# Fitting a nanobody to the loops of a hydrolase

A leucine, set beside a proline in a loop, offered a greasy foothold next to a pair of acidic side chains. This site belonged to an SGNH/GDSL hydrolase family protein from Enterobacterales. All structures and changes in binding described here were computed, not measured.

Target sequence: MEYIHSYLKGGSWFTLGDSITERGWYQPIVAENLGLAHWTNYGIGGTCIAQKNEHDNSAICLRYKTMGEDPDLITIWGGGNDFGFNFGSEGGTEIGDRNDKTSLTFYGAMDLLLTGVIKKYPLARVGFCCYDTRFNCAWS

Starting nanobody: DVQLQASGGGSVQAGGSLRLSCVASQNISDDVRMGWYRQVPGSQRERVALINSRLTDYAGSVEGRFTISRDNAKNSIYLQMNNLKPEDSAVYYCRALAGGVYWGQGTQVTVSS

Predicted starting complex, target first:
């Protein structure tokens, strides 16, 4: 018995990230290869996964809350600015410890982001990539 | 191409119940994401409920009143709608992400106060 399996063809795509995502260079290529019907760009340049300080509302780990409804695919590409230089007087972000639950460290923000996105979009496929080679891409 | 046939709409009084059905024209794997959406004139189509092999998800406005379910042997999904309110009046559509996005024809649900 042959069955039709789930594919992303015709689906909607949310791209969350920083300047690499904001620039919009990869989305047309990926959308063509996967057959996605359209995508919404949630990239904002200069933003980190973690908050740079308690007043930083631009952090990716908070911005997923502003994303719209009913995506079929969500991809999150970040971390470069967290570990990079030259982000104003605050610089990058603290890496923290793997068990952190605060948005003010990279590990805490990663936990909050991934659990939050999965909770908000439980039936969306979620992919995560980080620039740092210590973190591989992950998919839900 | 997959064809989806939605049915089960009708008119009921507030507090009543209806059950919608959506039958697919082909065998669909249970990992296929399917769901119910609704639309009132002048508004965008909104998500009502989603289902795959492991999870269900509901819009907040229907949680606790509506139940989505799936019968793989019949290539069907269902929406049990209980304690209906006038605000639930809409055209209801089923959707499958099955090698593409496919929509069923609408079925009208009318809830009178």
């Amino acid at each position: 018995m042959e069955y039709i399996h789930s594919y992303l063809k015709g689906g909607s795509w949310f791209t969350l990230g920083d300047s690499i995502t904001e620039r919009g260079w990869y989305q047309p290529i990926v959308a063509e290869n996967l057959g996605l019907a359209h995508w919404t760009n949630y990239g904002i340049g200069g933003t980190c996964i973690a908050q740079k300080n308690e007043h930083d509302n631009s952090a990716i780990c908070l911005r997923y809350k502003t994303m719209g409804e009913d995506p079929d695919l969500i991809t999150i590409w970040g971390g470069g600015n967290d570990f990079g230089f030259n982000f104003g007087s605050e610089g990058g972000t603290e890496i923290g410890d793997r068990n952190d639950k605060t948005s003010l460290t990279f590990y805490g923000a990663m936990d909050l982001l991934l659990t939050g996105v999965i909770k908000k979009y439980p039936l969306a496929r979620v992919g995560f990539c980080c620039y740092d080679t210590r973190f591989n891409c992950a998919w839900s | 191409d997959v064809q989806l046939q939605a049915s089960g709409g009708g008119s009921v009084q507030a507090g009543g119940s209806l059950r919608l059905s959506c039958v697919a024209s082909q065998n669909i794997s249970d990992d296929v994401r399917m769901g119910w959406y609704r639309q009132v004139p002048g508004s965008q189509r909104e998500r009502v409920a989603l289902i795959n092999s492991r999870l269900t998800d509901y819009a907040g406005s229907v949680e606790g009143r509506f139940t989505i379910s799936r019968d793989n042997a019949k290539n069907s999904i269902y929406l049990q709608m209980n304690n209906l309110k006038p605000e639930d009046s809409a055209v209801y559509y089923c959707r499958a992400l099955a090698g593409g996005v496919y929509w069923g024809q609408g079925t009208q649900v009318t809830v009178s106060s």

Numbering is sequential along each chain, without an antibody scheme. Each mutant was made from the best design so far, called the working design.

## Valine 32 to asparagine, arginine 33 to lysine

Modelled together, these CDR1 replacements appeared to enhance binding. Binder Arg33 had formed a salt bridge with target Asp72, whereas Lys33 paired with both Asp70 and Asp72 and still lay against Leu123. Binder residue 32 moved from target His5 and Ser6 to Tyr7. Fuller charge pairing may have outweighed contacts lost near the target's amino terminus, although neither replacement was tested alone. Both were kept.

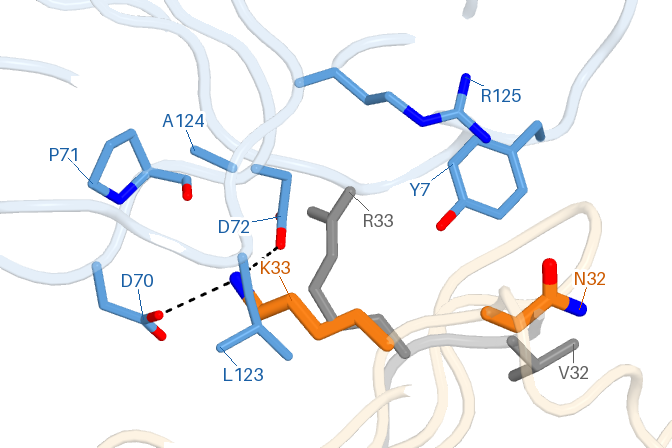
Arginine 33 to lysine and valine 32 to asparagine (old side chains gray, new orange), with target Tyr7, Asp70, Asp72 and Leu123 in blue. Throughout, dashed lines are the polar contacts of just the one model drawn; the description keeps to bonds found in a majority of the models.

## Aspartate 31 to glutamate, leucine 97 to glycine, alanine 98 to asparagine

Put simply, this mutant was predicted to stick far less tightly. In CDR3, Leu97 had rested against target Tyr7, Leu8 and Asp72, packing that glycine could hardly supply. No reliable complex emerged, however, so the cause remained uncertain.

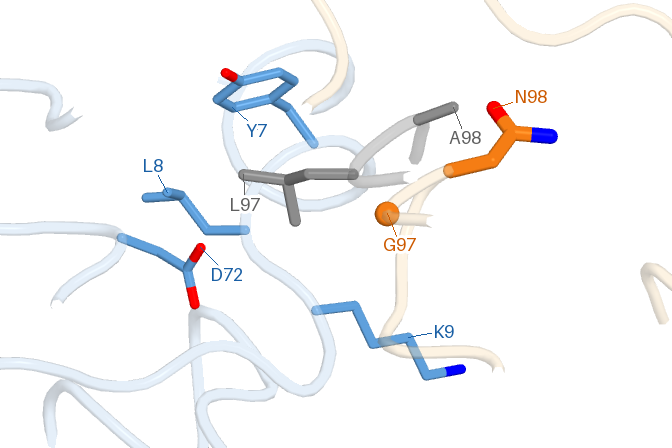
Leucine 97 to glycine and alanine 98 to asparagine, near target Tyr7, Leu8 and Asp72.

## Leucine 55 to phenylalanine

With phenylalanine replacing Leu55, the binder's hold was expected to tighten. Either side chain at this CDR2 position lay against target Pro122. Aromatic rings pack well on proline, which plausibly improved an existing contact. This mutant became the working design.

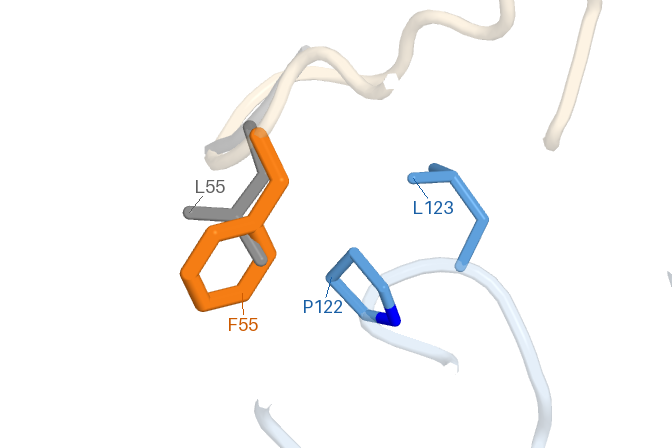
Leucine 55 to phenylalanine, beside target Pro122 and Leu123.

## Asparagine 32 to alanine, phenylalanine 55 to leucine, glycine 99 to aspartate

Against the working design, this mutant was predicted to be a poorer binder. It undid the favorable phenylalanine replacement, and target Tyr7 lost both its packing with binder residue 32 and its backbone hydrogen bond with binder Gly100. The new Asp99 only grazed target Tyr7 and Lys9.

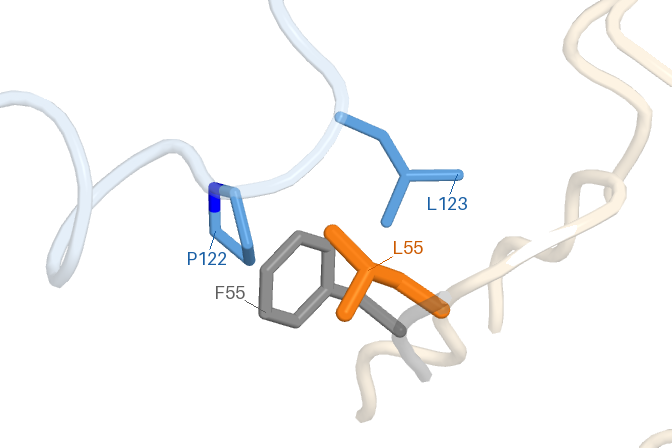
Phenylalanine 55 to leucine, beside target Pro122 and Leu123.

## Asparagine 32 to tyrosine, phenylalanine 55 to glycine

Engineered into the working design, this pair loosened predicted binding. Binder Tyr32 still met target Tyr7, but Gly55 gave up the contact with target Pro122. Binder Gly100 also lost its backbone hydrogen bonds to target Ser6 and Tyr7. Either loss could have contributed.

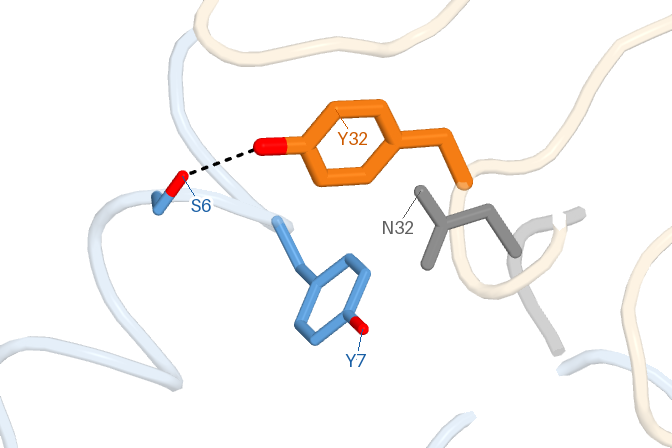
Asparagine 32 to tyrosine, near target Ser6 and Tyr7.

## Leucine 50 to methionine, phenylalanine 55 to glycine, threonine 56 to methionine

With these CDR2 replacements, affinity was expected to increase. The new residues scarcely reached the target, so their own contacts did not explain the gain. Instead the nanobody shifted: its Asp31 settled against target Tyr7, and its Lys33 and Asn52 formed hydrogen bonds to the backbones of target Asp70 and Leu123, respectively. The new seating perhaps repaid its losses, including the salt bridge from binder Arg95 to target Asp72. All three replacements were carried forward.

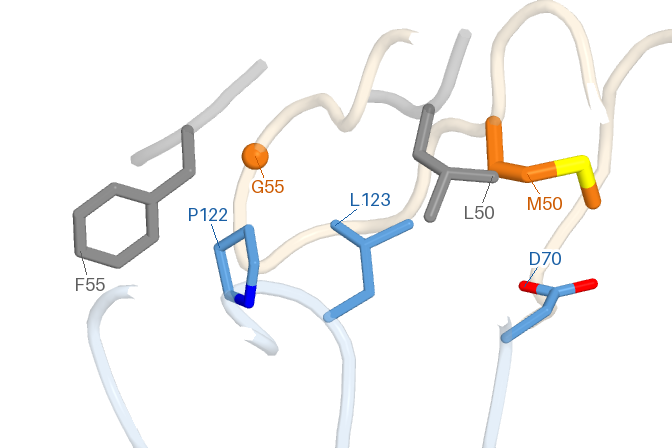
Leucine 50 to methionine and phenylalanine 55 to glycine, near target Asp70, Pro122 and Leu123.

## Serine 53 to tyrosine, glycine 100 to isoleucine

When modelled, this pair appeared to impair binding severely. Binder Tyr53 gained packing and a hydrogen bond with target Arg125, while Ile100 lost the backbone hydrogen bond that glycine had made with target Lys9. This exchange did not readily explain so large a decline.

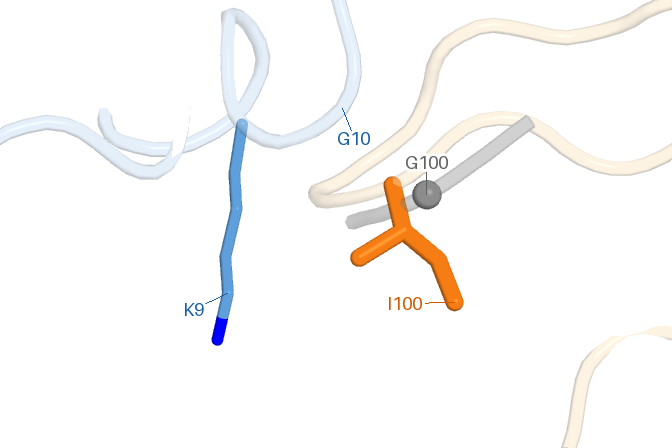
Glycine 100 to isoleucine, beside target Lys9 and Gly10.

## Alanine 98 to proline

Proline in place of Ala98 made the computed grip much weaker. Both residues merely brushed target Ser6, so lost packing was an unlikely cause. Proline restricts the backbone and lacks an amide hydrogen, which may have strained CDR3.

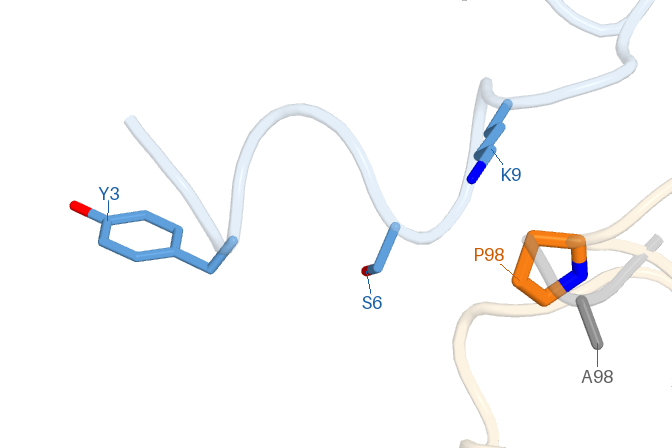
Alanine 98 to proline, near target Tyr3, Ser6 and Lys9.

## Glycine 100 to glutamine

With glutamine replacing Gly100, the predicted hold stayed about the same. The backbone hydrogen bond to target Lys9 disappeared, suggesting that it was dispensable and that its loss alone had not undermined the Ile100 mutant. The working design retained glycine.

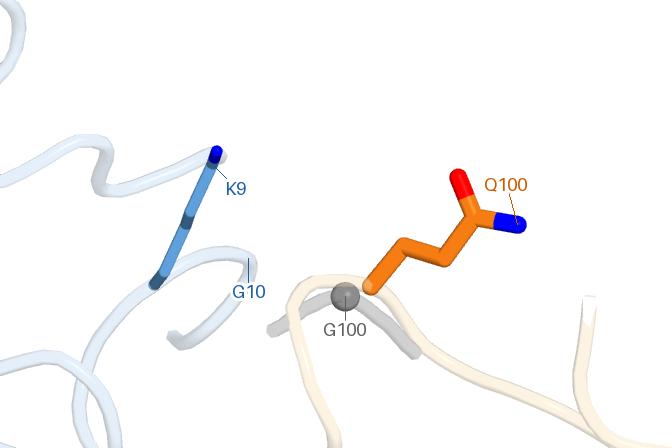
Glycine 100 to glutamine, beside target Lys9 and Gly10.

## Isoleucine 51 to proline, arginine 54 to proline, glycine 55 to phenylalanine

These replacements were predicted to leave a far poorer binder than the working design. Binder Arg54 had lain along target Leu123 and Arg125, hydrogen bonding to Ser140 and the Ala124 backbone. The mutant could not be placed with confidence, perhaps because the prolines removed that side chain and distorted CDR2.

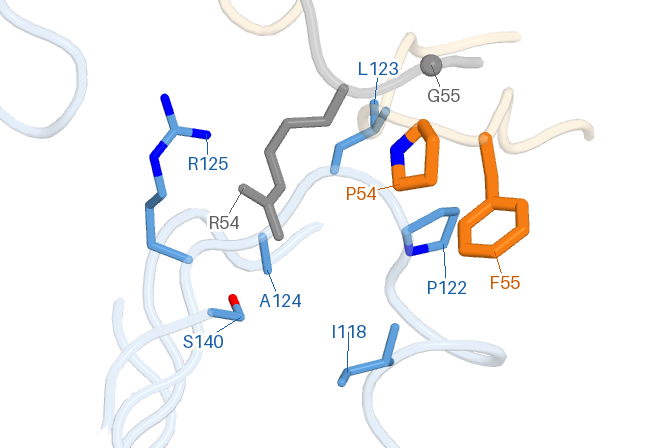
Arginine 54 to proline and glycine 55 to phenylalanine, overlaid on the earlier pose near target Pro122, Leu123 and Arg125.

## Serine 29 to glycine, asparagine 52 to valine, leucine 97 to phenylalanine

Built into the working design, this set greatly loosened computed binding. No dependable arrangement was found. Valine could not reproduce a side-chain hydrogen bond from binder Asn52 to target Leu123, and phenylalanine may have crowded target Gly10, Gly11 and Asp72, where Leu97 had fitted. Binder Ser29 had made no lasting contact.

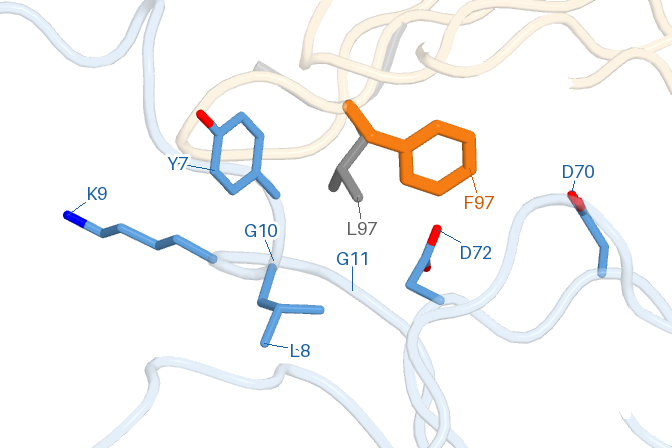
Leucine 97 to phenylalanine, overlaid on the earlier pose near target Gly10, Gly11 and Asp72.

## Methionine 56 to tyrosine, glycine 99 to tyrosine

Given both tyrosines, affinity was expected to fall sharply. Binder Tyr56 remained peripheral, while Tyr99 gained packing against target Ser6 and Tyr7. Binder Asp31, Lys33 and Arg54 all lost interactions, suggesting that the added bulk disturbed better contacts than it made.

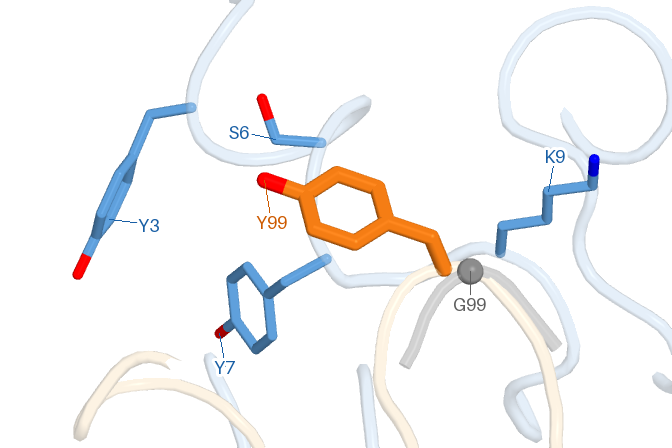
Glycine 99 to tyrosine, near target Ser6, Tyr7 and Lys9.

## Leucine 97 to lysine

Modelled alone, leucine 97 to lysine appeared to impair binding. The lysine formed salt bridges with target Asp70 and Asp72 and a hydrogen bond with Ser12, but abandoned Gly10 and Gly11. Framework residues Tyr37 and Arg47 also lost contact with target Asp70. The new charge seemingly displaced existing partners while sacrificing useful packing.

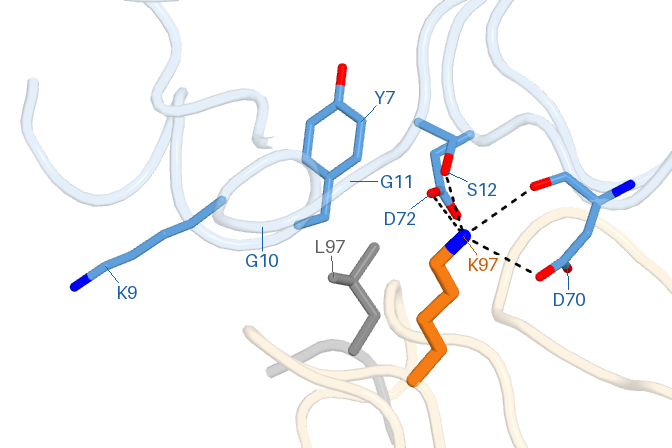
Leucine 97 to lysine, among target Gly10, Ser12, Asp70 and Asp72.

## Lysine 33 to arginine, leucine 97 to lysine, glycine 99 to methionine

In short, this mutant was predicted to stick much less tightly. Binder Arg33 and Lys97 both paired with target Asp70 and Asp72, and binder Met99 met target Lys9. Yet the framework again let go of Asp70, and its Arg47 lost a salt bridge to target Glu69, consistent with competition for the acidic patch.

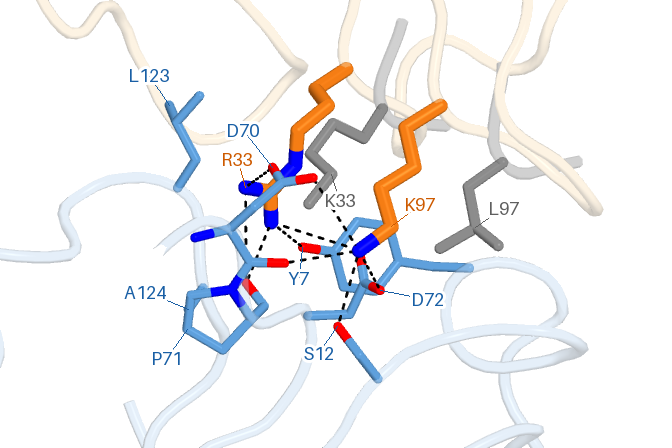
Lysine 33 to arginine and leucine 97 to lysine, near target Asp70 and Asp72.

## Arginine 54 to histidine, leucine 97 to tryptophan, alanine 98 to valine

With these replacements present, the hold was expected to loosen greatly. No trustworthy complex was obtained. Histidine may have been too short to reach target Ser140 as arginine had, and tryptophan too large for the space beside target Gly10 and Gly11.

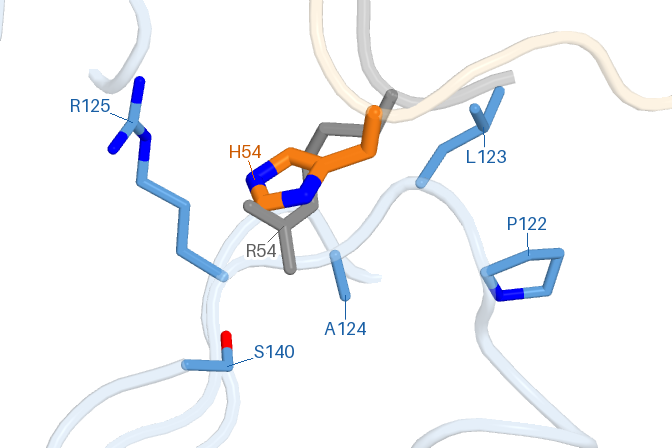
Arginine 54 to histidine, near target Leu123, Arg125 and Ser140.

## Asparagine 52 to proline, arginine 54 to threonine

Compared with the working design, this mutant was a far poorer predicted binder. Both original CDR2 residues had packed against target Leu123 and hydrogen bonded to its loop. Removing them probably released that anchor, although the mutant's placement was too uncertain to tell.

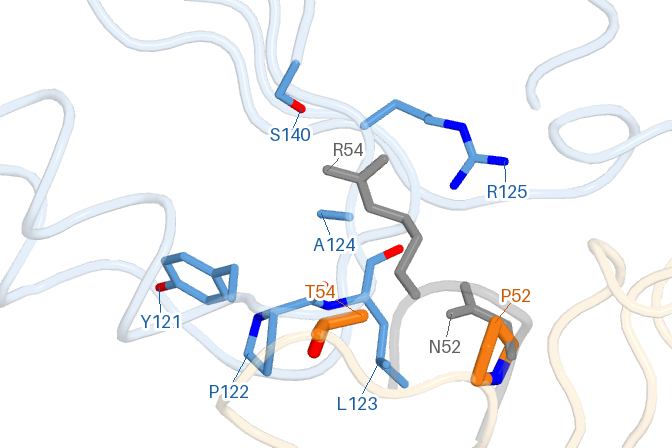
Arginine 54 to threonine and asparagine 52 to proline, overlaid on the earlier pose near target Leu123 and Ala124.

## Serine 29 to aspartate, glycine 55 to aspartate

Introduced together, these aspartates markedly weakened modelled binding. Binder Asp29 found no stable partner. Binder Asp55 reached target Pro122, but neighboring Arg54 traded its packing on target Leu123 and its bond to Ser140 for a bond to the Leu123 backbone. A carboxylate may have been poorly suited to this nonpolar patch.

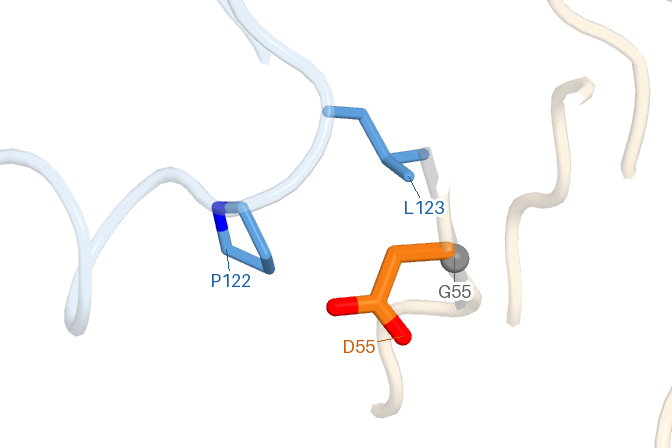
Glycine 55 to aspartate, beside target Pro122 and Leu123.

## Aspartate 31 to leucine, isoleucine 51 to arginine

With this pair, affinity was predicted to decrease steeply. Binder Leu31 still lay against target Tyr7, and Arg51, like isoleucine, hardly met the target. The damage may have been indirect: binder Arg54 lost its packing on target Leu123, and binder Asp57 approached the like charge of target Asp70.

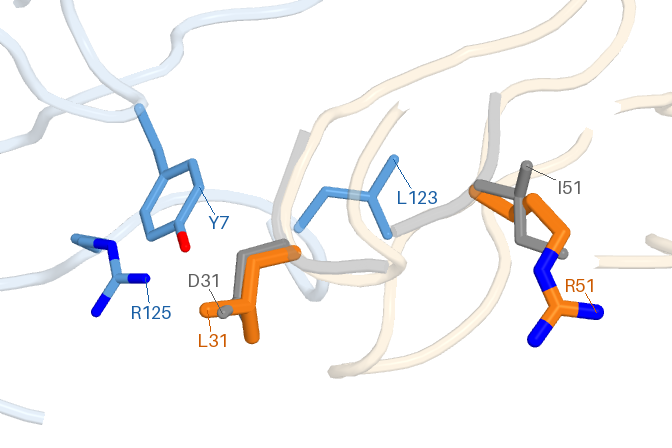
Aspartate 31 to leucine and isoleucine 51 to arginine, near target Tyr7, Leu123 and Arg125.

## The resulting design

The best design was the sixth mutant, predicted to bind far better than the starting nanobody. It differed from the start by carrying Asn32, Lys33, Met50, Gly55 and Met56.

Final sequence: DVQLQASGGGSVQAGGSLRLSCVASQNISDDNKMGWYRQVPGSQRERVAMINSRGMDYAGSVEGRFTISRDNAKNSIYLQMNNLKPEDSAVYYCRALAGGVYWGQGTQVTVSS

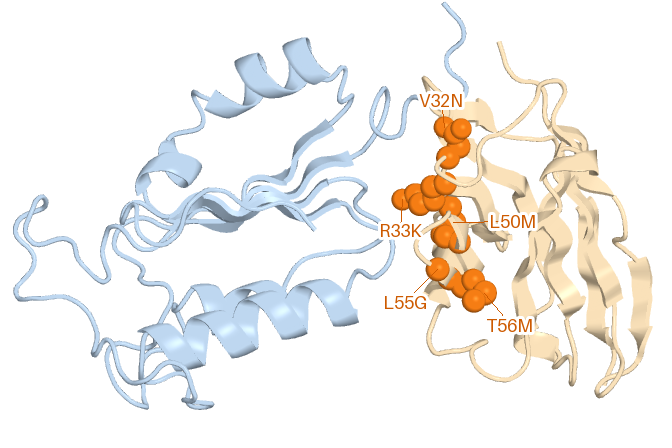
The final complex, with the target pale blue, the binder pale orange and side chains differing from the start as orange spheres.

## What the predictions favored

At the target's acidic loop, the predictions favored a balanced set of basic and polar binder residues: Lys33 between Asp70 and Asp72, Tyr37 and Arg95 on Asp70, and Arg47 on Glu69. Nearby, binder position 97 did best as leucine, a medium-sized nonpolar side chain against target Gly10 and Gly11.

Around target Leu123, they favored binder Asn52 and Arg54, which combined packing with hydrogen bonds to the target backbone, although both were replaced only alongside other residues. Binder position 55 depended on context: phenylalanine surpassed leucine, yet glycine served alongside Met50 and Met56. Binder Asp31 and Asn32 covered target Tyr7 and Ser6.

The predictions argued against proline in the binding loops, most clearly at 98, and against an extra positive charge at 97. Mutants that included aromatic residues at 97, anything larger than glycine at 99, or aspartate at 55 also fared poorly.